Mutating a nanobody against a ribonuclease P protein

The nanobody covered a patch of helix, strand and loop on the ribonuclease P protein component of Candidatus Uhrbacteria, where hydrophobic side chains lay among basic ones. All structures and binding changes here were computed, and none was measured at the bench.

Target: MLSAENRLRKKKDFEILFAKGKNVFDTLYGVRFRKNMLPVSRFAFVVGTKVSKSAVVRNRIRRRLREIIRHRIFSLESGYDVAFIARVEAKNASFHVLEERMDALLKKTPFLKKDV

Starting nanobody: EVQLLESGGGLVQPGGSLRLSCAASGRTVNIKRMGWFRQAPGKGREFVATIRRSGGRTYYGDSVKGRFTISRDNSKNTAYLQMNSLRAEDTAVYYCAADEELPIFGFFDDQYDYWGQGTQVTVSS

A model of the two together, with the target as the first chain:
């Protein structure tokens, strides 16, 4: 479970990320990120209705993405606001595929530590 | 159903400008977002710009920010893309997209159900 300090929640913070962030894309995910001027990074996990109309399915995908990032938190730089956004193909991906694609995606970002 | 028709594409020199239009017809009252994507030869579809119907908030891809402006005319159900300071790397087929939901970001092509057929923009000297 991600600690409360590492959770991006406020509408204002999403609006800033939306307006000023940068994007990186993969087949299963999009990532929107920006520097936040805080001593910690904050993460959100977004699964929209285009991925599934079922709230149960969306919550399962969200939970899996949170777990994947939780296991990697020490490999990520601090000071970023980050939204991980599931794409439609993520609906049917296995957990191992979700992990492999996340690792590939993170290599395209500035918030993966270079020494890991 | 919603139909989208792009117009305004063409050949232009580097540094030049073009204005694209996207006219929506059909059941347009439910559209909450319109956007532009582009696809260069051999590449995937790239986000260009999006505009919310309510409030008129706009968002841009990094490669076009500061050069392109998305706008809309609600009375005509039309979105526009003003493209300034065009570069060779802006050469692509430009697609209008629309959706009846308001996704949190709207930056991905799979967040839009309705698509136009595209209009070619070529930036060449």
């Amino acid at each position: 479970m991600l600690s409360a300090e590492n959770r991006l929640r406020k509408k204002k913070d999403f609006e800033i990320l939306f307006a000023k962030g940068k994007n990186v894309f993969d087949t299963l995910y999009g990532v929107r990120f920006r520097k936040n001027m805080l001593p910690v990074s904050r993460f959100a996990f977004v699964v929209g209705t285009k991925v599934s109309k079922s709230a149960v399915v969306r919550n399962r995908i969200r939970r899996r993405l949170r777990e994947i990032i939780r296991h990697r938190i020490f490999s990520l730089e601090s000071g970023y606001d980050v939204a991980f956004i599931a794409r439609v193909e993520a609906k049917n991906a296995s957990f191992h595929v979700l992990e492999e694609r996340m690792d590939a995606l993170l290599k395209k970002t500035p918030f993966l530590k270079k020494d890991v | 159903e919603v139909q989208l028709l792009e117009s305004g594409g063409g050949l232009v020199q580097p540094g030049g400008s073009l204005r694209l239009s996207c006219a929506a017809s059909g059941r347009t009252v439910n559209i909450k977002r319109m956007g532009w994507f582009r696809q260069a030869p051999g590449k995937g579809r790239e986000f260009v710009a999006t505009i919310r119907r309510s409030g008129g908030r706009t968002y841009y891809g990094d490669s076009v920010k500061g050069r392109f402006t998305i706008s809309r005319d609600n009375s005509k159900n039309t979105a526009y893309l003003q493209m300034n300071s065009l570069r060779a790397e802006d050469t692509a087929v430009y697609y209008c997209a629309a959706d009846e939901e308001l996704p949190i970001f709207g930056f991905f092509d799979d967040q839009y159900d309705y698509w136009g057929q595209g209009t070619q923009v070529t930036v060449s000297s």

Numbering was sequential along each chain, with no antibody scheme. The binder's CDR3 reached the target's Phe18, Phe25 and Ile85 with hydrophobic side chains, and its Lys50 and Arg87 with acidic ones. Each mutant was built on the current lead, initially the starting design. Mutated residues always belonged to the binder, and their contact partners to the target.

1. Ile104→Trp + Phe107→Asn + Asp110→Ile + Asp113→Ile altered CDR3. Ile104 had packed against target Val46, and Phe107 against Phe18 and Arg32. Asp110 had gripped Arg87 and the Val88 backbone, while Asp113 paired with Lys50. When these mutations were introduced, predicted binding was greatly weakened. No reliable pose emerged, perhaps because isoleucine could not replace acids facing basic residues.

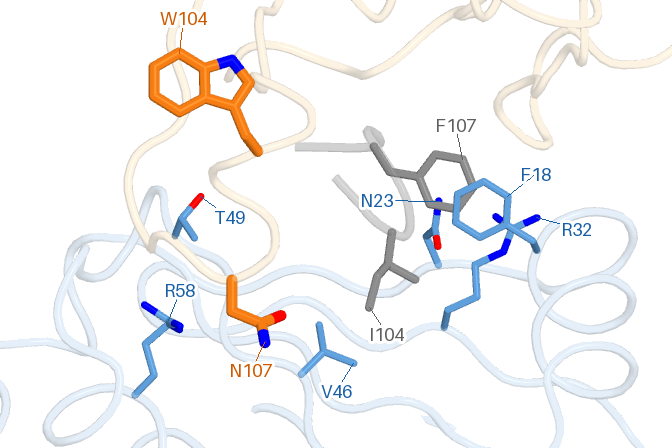
Ile104→Trp and Phe107→Asn overlaid on the starting pose near target Phe18, Arg32 and Val46, with old side chains gray, new ones orange and target residues blue. Here and below, any dashes link polar atoms that lie close in one sampled model; the discussion ignores those that don't recur across predictions.

2. Arg33→Phe + Phe105→Pro changed a CDR1 residue without steady contacts and a CDR3 ring lying against target Phe18, Ala83 and Ile85. The pair rendered the binder more potent in the prediction, and this became the current lead. Phe33 made no lasting contact, and Pro105 kept only Phe18. Elsewhere, binder Arg52 and Tyr59 gained bonds to target Glu15, and binder Glu101 a salt bridge to Lys50. Proline may have stiffened the loop favorably, though its effect was not isolated.

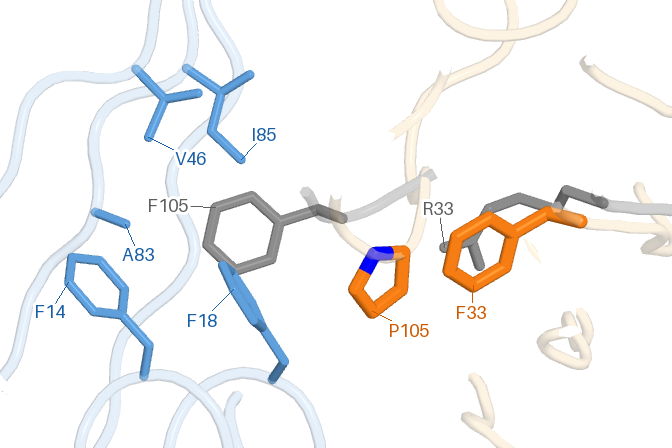
Phe105→Pro and Arg33→Phe, with target Phe18, Ala83 and Ile85.

3. Val29→Ser + Glu101→Asp + Pro103→Glu involved one contacting residue, CDR3 Glu101, which had bonded to target Thr49 and Lys50. The set counted as a predicted upgrade and was carried forward. Asp101 kept the Lys50 salt bridge but lost the Thr49 hydrogen bond, and the other new residues stayed clear of the target. The contacts did not explain the gain, although extra negative charge might have suited this basic surface.

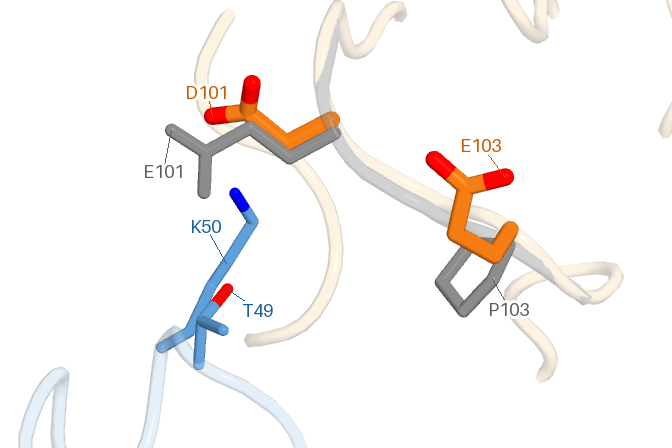
Glu101→Asp and Pro103→Glu, with target Thr49 and Lys50.

4. Arg53→Trp + Asp113→Ser replaced a CDR2 residue with no steady partner and a CDR3 acid paired with target Lys50. The combination was predicted to be beneficial and became the current lead. Ser113 hydrogen-bonded to Lys50, Trp53 found no partner, and binder Asp101 lost its salt bridge. A small polar group apparently sufficed at 113, but the contacts left the improvement unexplained.

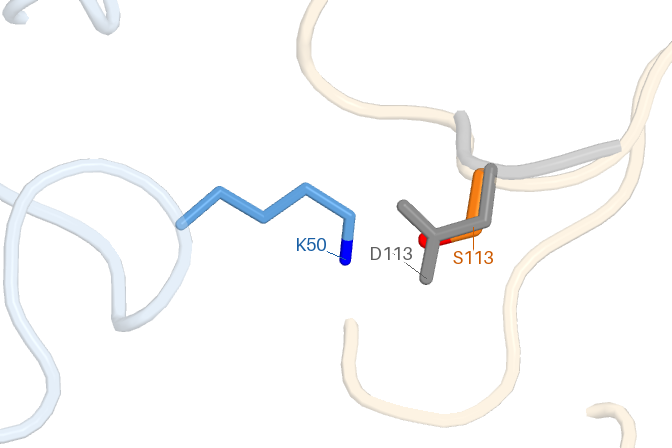
Asp113→Ser, with target Lys50.

5. Tyr59→Arg + Phe107→Tyr changed both rings touching target Phe18. Tyr59, in CDR2, had also hydrogen-bonded to Glu15, and Phe107 had lain against Arg32. On the computed evidence, this hurt binding badly, and the lead stayed. Both new residues hydrogen-bonded to the Phe18 backbone, and binder Asp101 regained Lys50. However, position 59 lost Glu15, binder Asp62 left Lys22, and binder Phe108 left Asn23. The new bonds probably did not repay those losses.

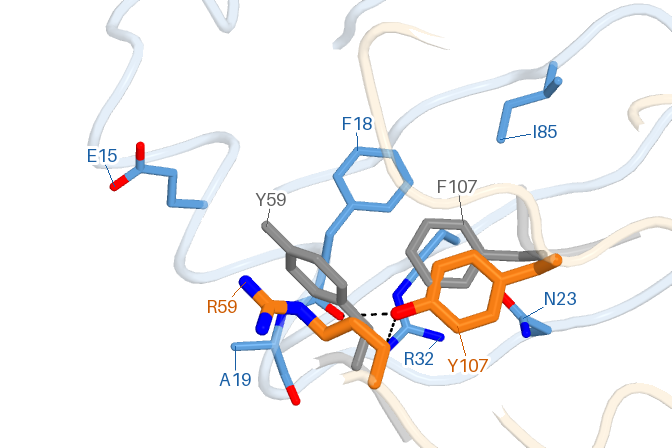
Phe107→Tyr and Tyr59→Arg, with target Glu15, Phe18 and Arg32.

6. Asp99→Arg + Pro105→Val + Phe108→Gly + Asp110→Leu spanned CDR3. Asp99 had paired with target Lys50 and Asp110 with Arg87, Pro105 had touched Phe18, and Phe108 had covered the strand surface around Phe25, Gly30 and Ile85. With these mutations, modelled binding fell sharply, and the mutant was dropped. Its placement was uncertain. Arginine beside Lys50 would be repelled, and glycine would leave the hydrophobic surface bare.

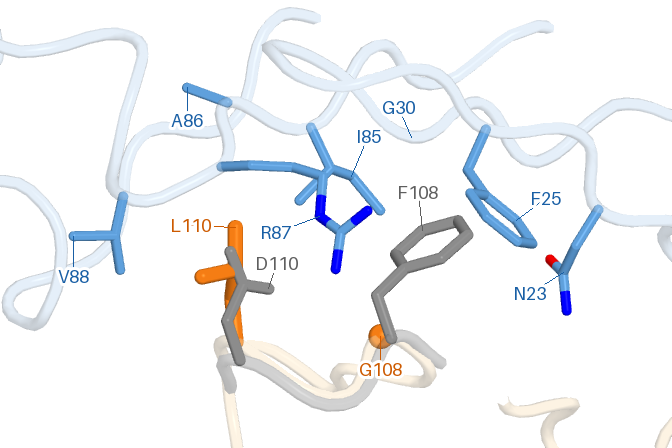
Phe108→Gly and Asp110→Leu overlaid on the lead's pose, with target Phe25, Ile85 and Arg87.

7. Phe107→Trp + Asp110→Ile enlarged the ring against target Phe18 and Arg32 and replaced the acid holding Arg87 and Val88. The pair left the binder far less potent by prediction and was set aside. No trustworthy complex formed. Isoleucine could make neither the salt bridge nor the backbone hydrogen bond, and tryptophan may have crowded its site.

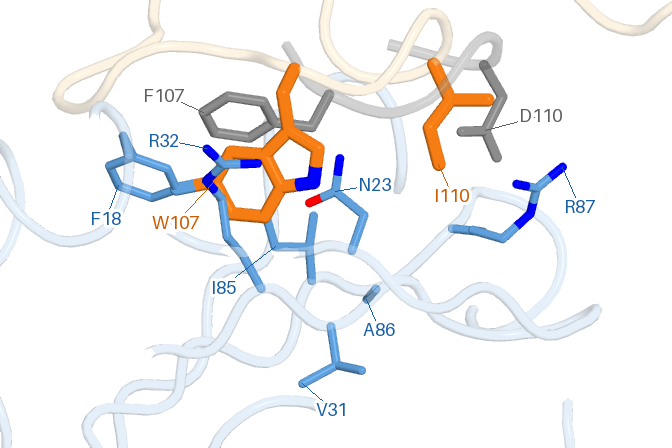
Phe107→Trp and Asp110→Ile, with target Phe18, Arg32 and Arg87.

8. Arg52→Asn + Tyr59→Glu + Phe107→Asp + Phe108→Val covered CDR2 and CDR3. Arg52 had grazed target Glu15, Tyr59 had contacted Glu15 and Phe18, Phe107 had met Phe18 and Arg32, and Phe108 had rested on the strands. This amounted to a steep predicted downgrade, leaving the lead unchanged. The pose was unresolved. Much aromatic packing was probably lost, and Glu59 would have faced a like charge in Glu15.

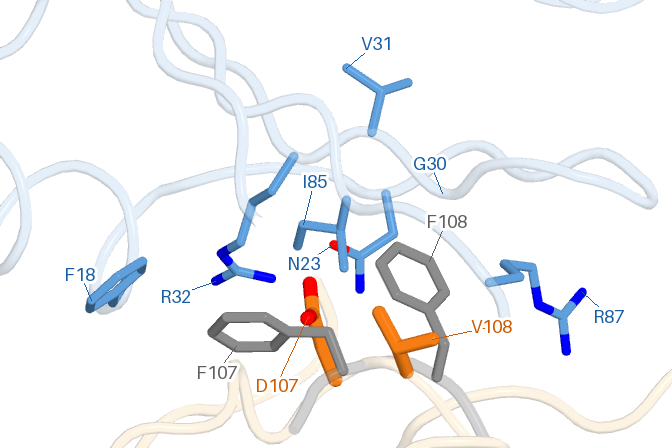
Phe108→Val and Phe107→Asp overlaid on the lead's pose, with target Phe18, Gly30 and Arg32.

9. Tyr59→Phe + Ile104→Phe + Asp110→Asn removed the hydroxyl facing target Glu15, enlarged a residue against Phe18 and Val46, and neutralized the partner of Arg87. The set was predicted to be strongly detrimental and was discarded. No dependable pose remained. The similar shapes at 59 and 110 suggested that hydrogen bonding and charge mattered, although Phe104 could also have clashed.

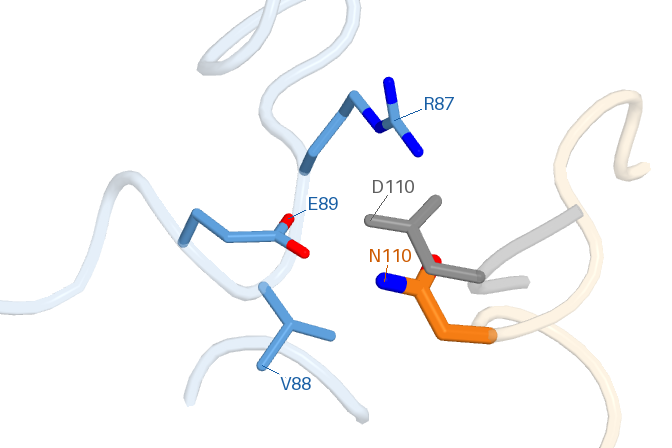
Asp110→Asn, with target Arg87, Val88 and Glu89.

10. Phe107→Tyr + Asp110→Glu + Tyr112→Gln changed CDR3 residues that had met target Phe18 and Arg32, held Arg87 and Val88, and brushed Lys50, respectively. In the model, this seemed to damage binding severely, so it was not kept. The binder had no clear placement. Glutamate preserved the charge, but its extra length may have spoiled the fit to both Arg87 and the Val88 backbone.

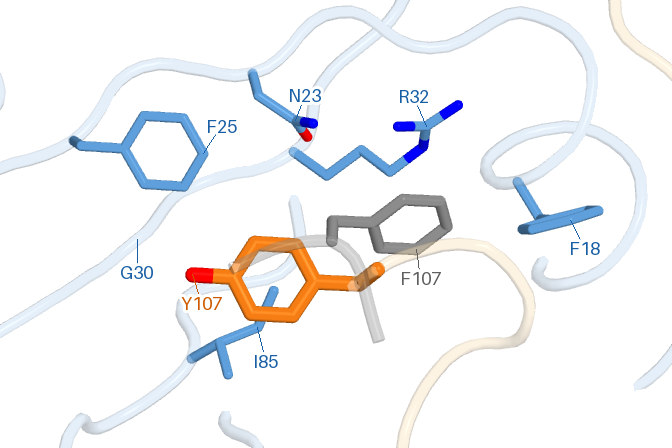
Phe107→Tyr, with target Phe18, Asn23 and Arg32.

11. Gly55→Ser + Arg57→Ser + Glu100→Lys + Phe107→Gln touched CDR2 and CDR3. Arg57 had formed a salt bridge with target Glu15 and Phe107 had packed against Phe18 and Arg32, while the others lacked steady contacts. When these were introduced, predicted binding improved, and the mutant became the current lead. Gln107 hydrogen-bonded to Asn23 and Arg32, whereas Ser55, Ser57 and Lys100 had no stable partners. Binder Tyr59 gained Ala19, Ile104 gained Ile85, Phe108 traded Asn23 and Ile85 for Arg87, and Asp62 left Lys22. An amide plausibly suited this polar edge, though credit could not be assigned to it alone.

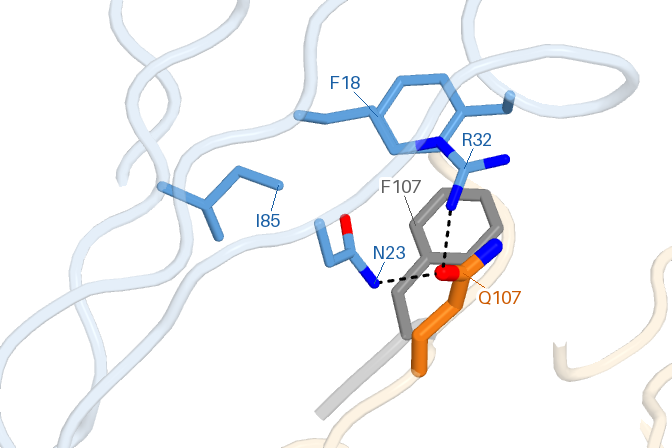
Phe107→Gln, with target Phe18, Asn23 and Arg32.

12. Tyr59→Asp + Asp99→Glu + Phe108→Ser + Asp110→Tyr replaced residues contacting, in order, the target's Glu15 helix, Lys50, the Phe25 surface and Arg87. These made the binder much less potent in the computation, and the lead stood. No convincing pose was found. Small polar residues probably could not replace the rings, nor tyrosine the acid at 110.

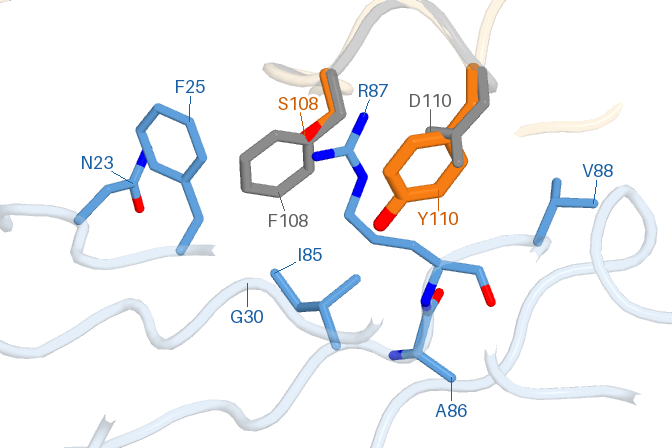
Asp110→Tyr and Phe108→Ser overlaid on the lead's pose, with target Phe25, Arg87 and Val88.

13. Tyr59→Val + Asp99→Asn shortened the residue spanning target Glu15, Phe18 and Ala19 and neutralized a partner of Lys50. The pair was a major predicted downgrade and was not adopted. Its contacts could not be assigned reliably. Valine lacked tyrosine's reach and hydroxyl, and asparagine could not form a salt bridge, so either might have been responsible.

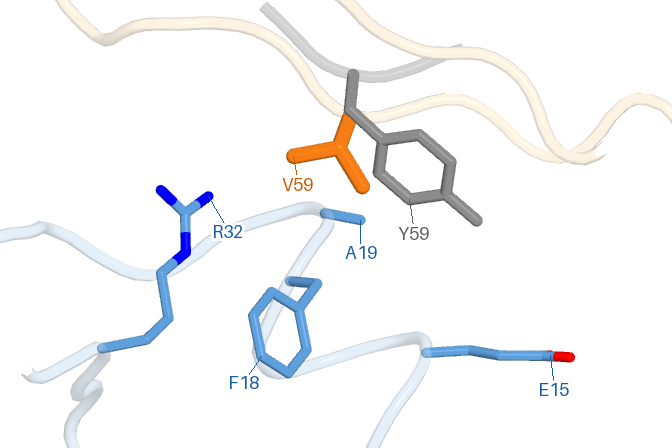
Tyr59→Val, with target Glu15, Phe18 and Ala19.

14. Arg52→Gly + Asp101→Leu + Phe108→Leu + Asp109→Gln changed the salt-bridge partners of target Glu15, Lys50 and Arg87, along with the ring on Phe25, Gly30 and Arg87. The set was expected to be highly detrimental and went no further. Without a settled pose, the simplest inference was that charge pairing had been stripped from across the interface.

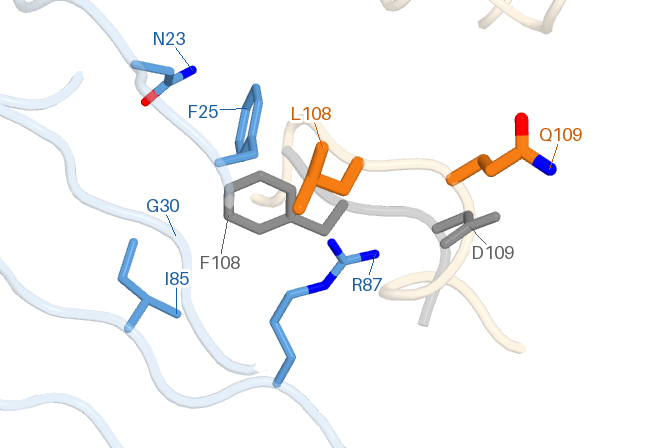
Phe108→Leu and Asp109→Gln, with target Phe25, Gly30 and Arg87.

15. Tyr59→Lys + Asp99→Ser again altered the residues facing the target's Glu15 helix and Lys50. By prediction, this seemed to cost a great deal of binding, and the lead was retained. The complex was poorly defined. Lysine might have paired with Glu15 but offered no ring for Phe18, while serine gave up the charge facing Lys50.

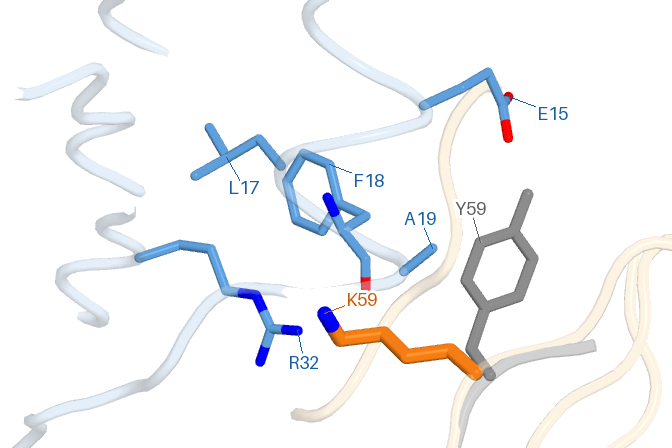
Tyr59→Lys overlaid on the lead's pose, with target Glu15, Phe18 and Ala19.

16. Asp109→Met + Gln111→Val replaced a CDR3 acid paired with target Arg87 and a residue that only skimmed Lys50 and Ile85. With both in place, predicted binding was greatly reduced, and the mutant was dropped. No credible pose resulted. The lost salt bridge was the likelier cause, although valine could have disturbed the loop.

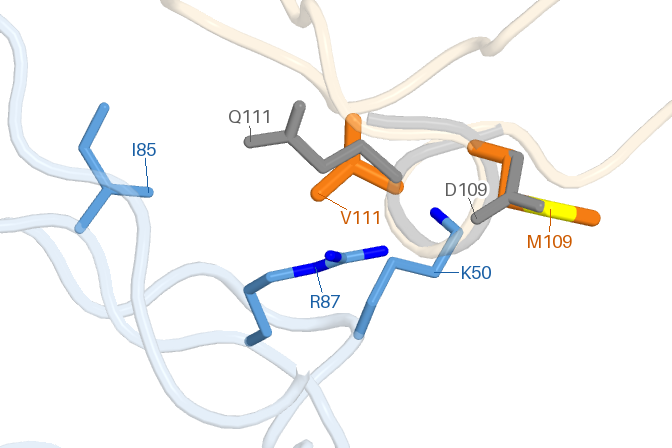
Gln111→Val and Asp109→Met overlaid on the lead's pose, with target Lys50, Ile85 and Arg87.

17. Tyr59→Phe + Asp110→Pro removed the groups that had hydrogen-bonded to target Glu15 and held Arg87 and Val88. The pair rendered the binder far less potent in the model and was not kept. The pose was indeterminate. Neither new side chain could supply the polar bonds, and proline may also have bent CDR3.

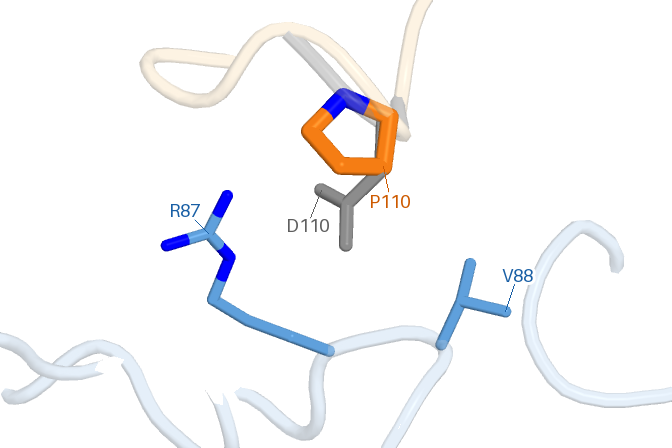
Asp110→Pro overlaid on the lead's pose, with target Arg87 and Val88.

The best design was mutant 11, which also carried the mutations of mutants 2, 3 and 4. Its interface was modelled with confidence, and its predicted binding far exceeded that of the starting design.

Final nanobody: EVQLLESGGGLVQPGGSLRLSCAASGRTSNIKFMGWFRQAPGKGREFVATIRWSSGSTYYGDSVKGRFTISRDNSKNTAYLQMNSLRAEDTAVYYCAADKDLEIPGQFDDQYSYWGQGTQVTVSS

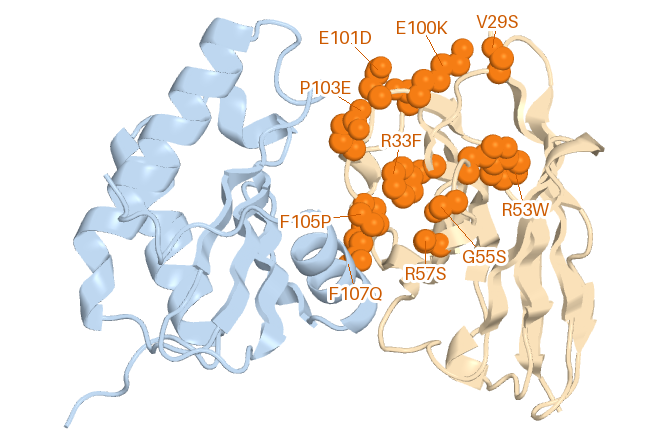
The final complex, with the target pale blue, the binder pale orange and side chains differing from the start as orange spheres.

The predictions favored a hydrophobic center ringed by matched polar groups. In the binder, Ile104 and Pro105 covered target Phe18, and Phe108 lay over Phe25 and Gly30. Tyr59 offered a ring to Phe18 and Ala19 and a hydroxyl to Glu15, which also paired with binder Arg52. Target Lys50 was served by acids at 99 and 101 and a serine at 113, and target Arg87 by aspartates at 109 and 110, the latter also bonding to the Val88 backbone. Glutamine at 107 suited target Asn23 and Arg32.

The predictions argued against replacing binder Tyr59, Asp99, Phe108, Asp109 or Asp110, even with close relatives, though none was mutated alone. Above all, they favored keeping the aromatic faces at 59 and 108 and avoiding hydrophobic or positive side chains where short acids met target Lys50 and Arg87.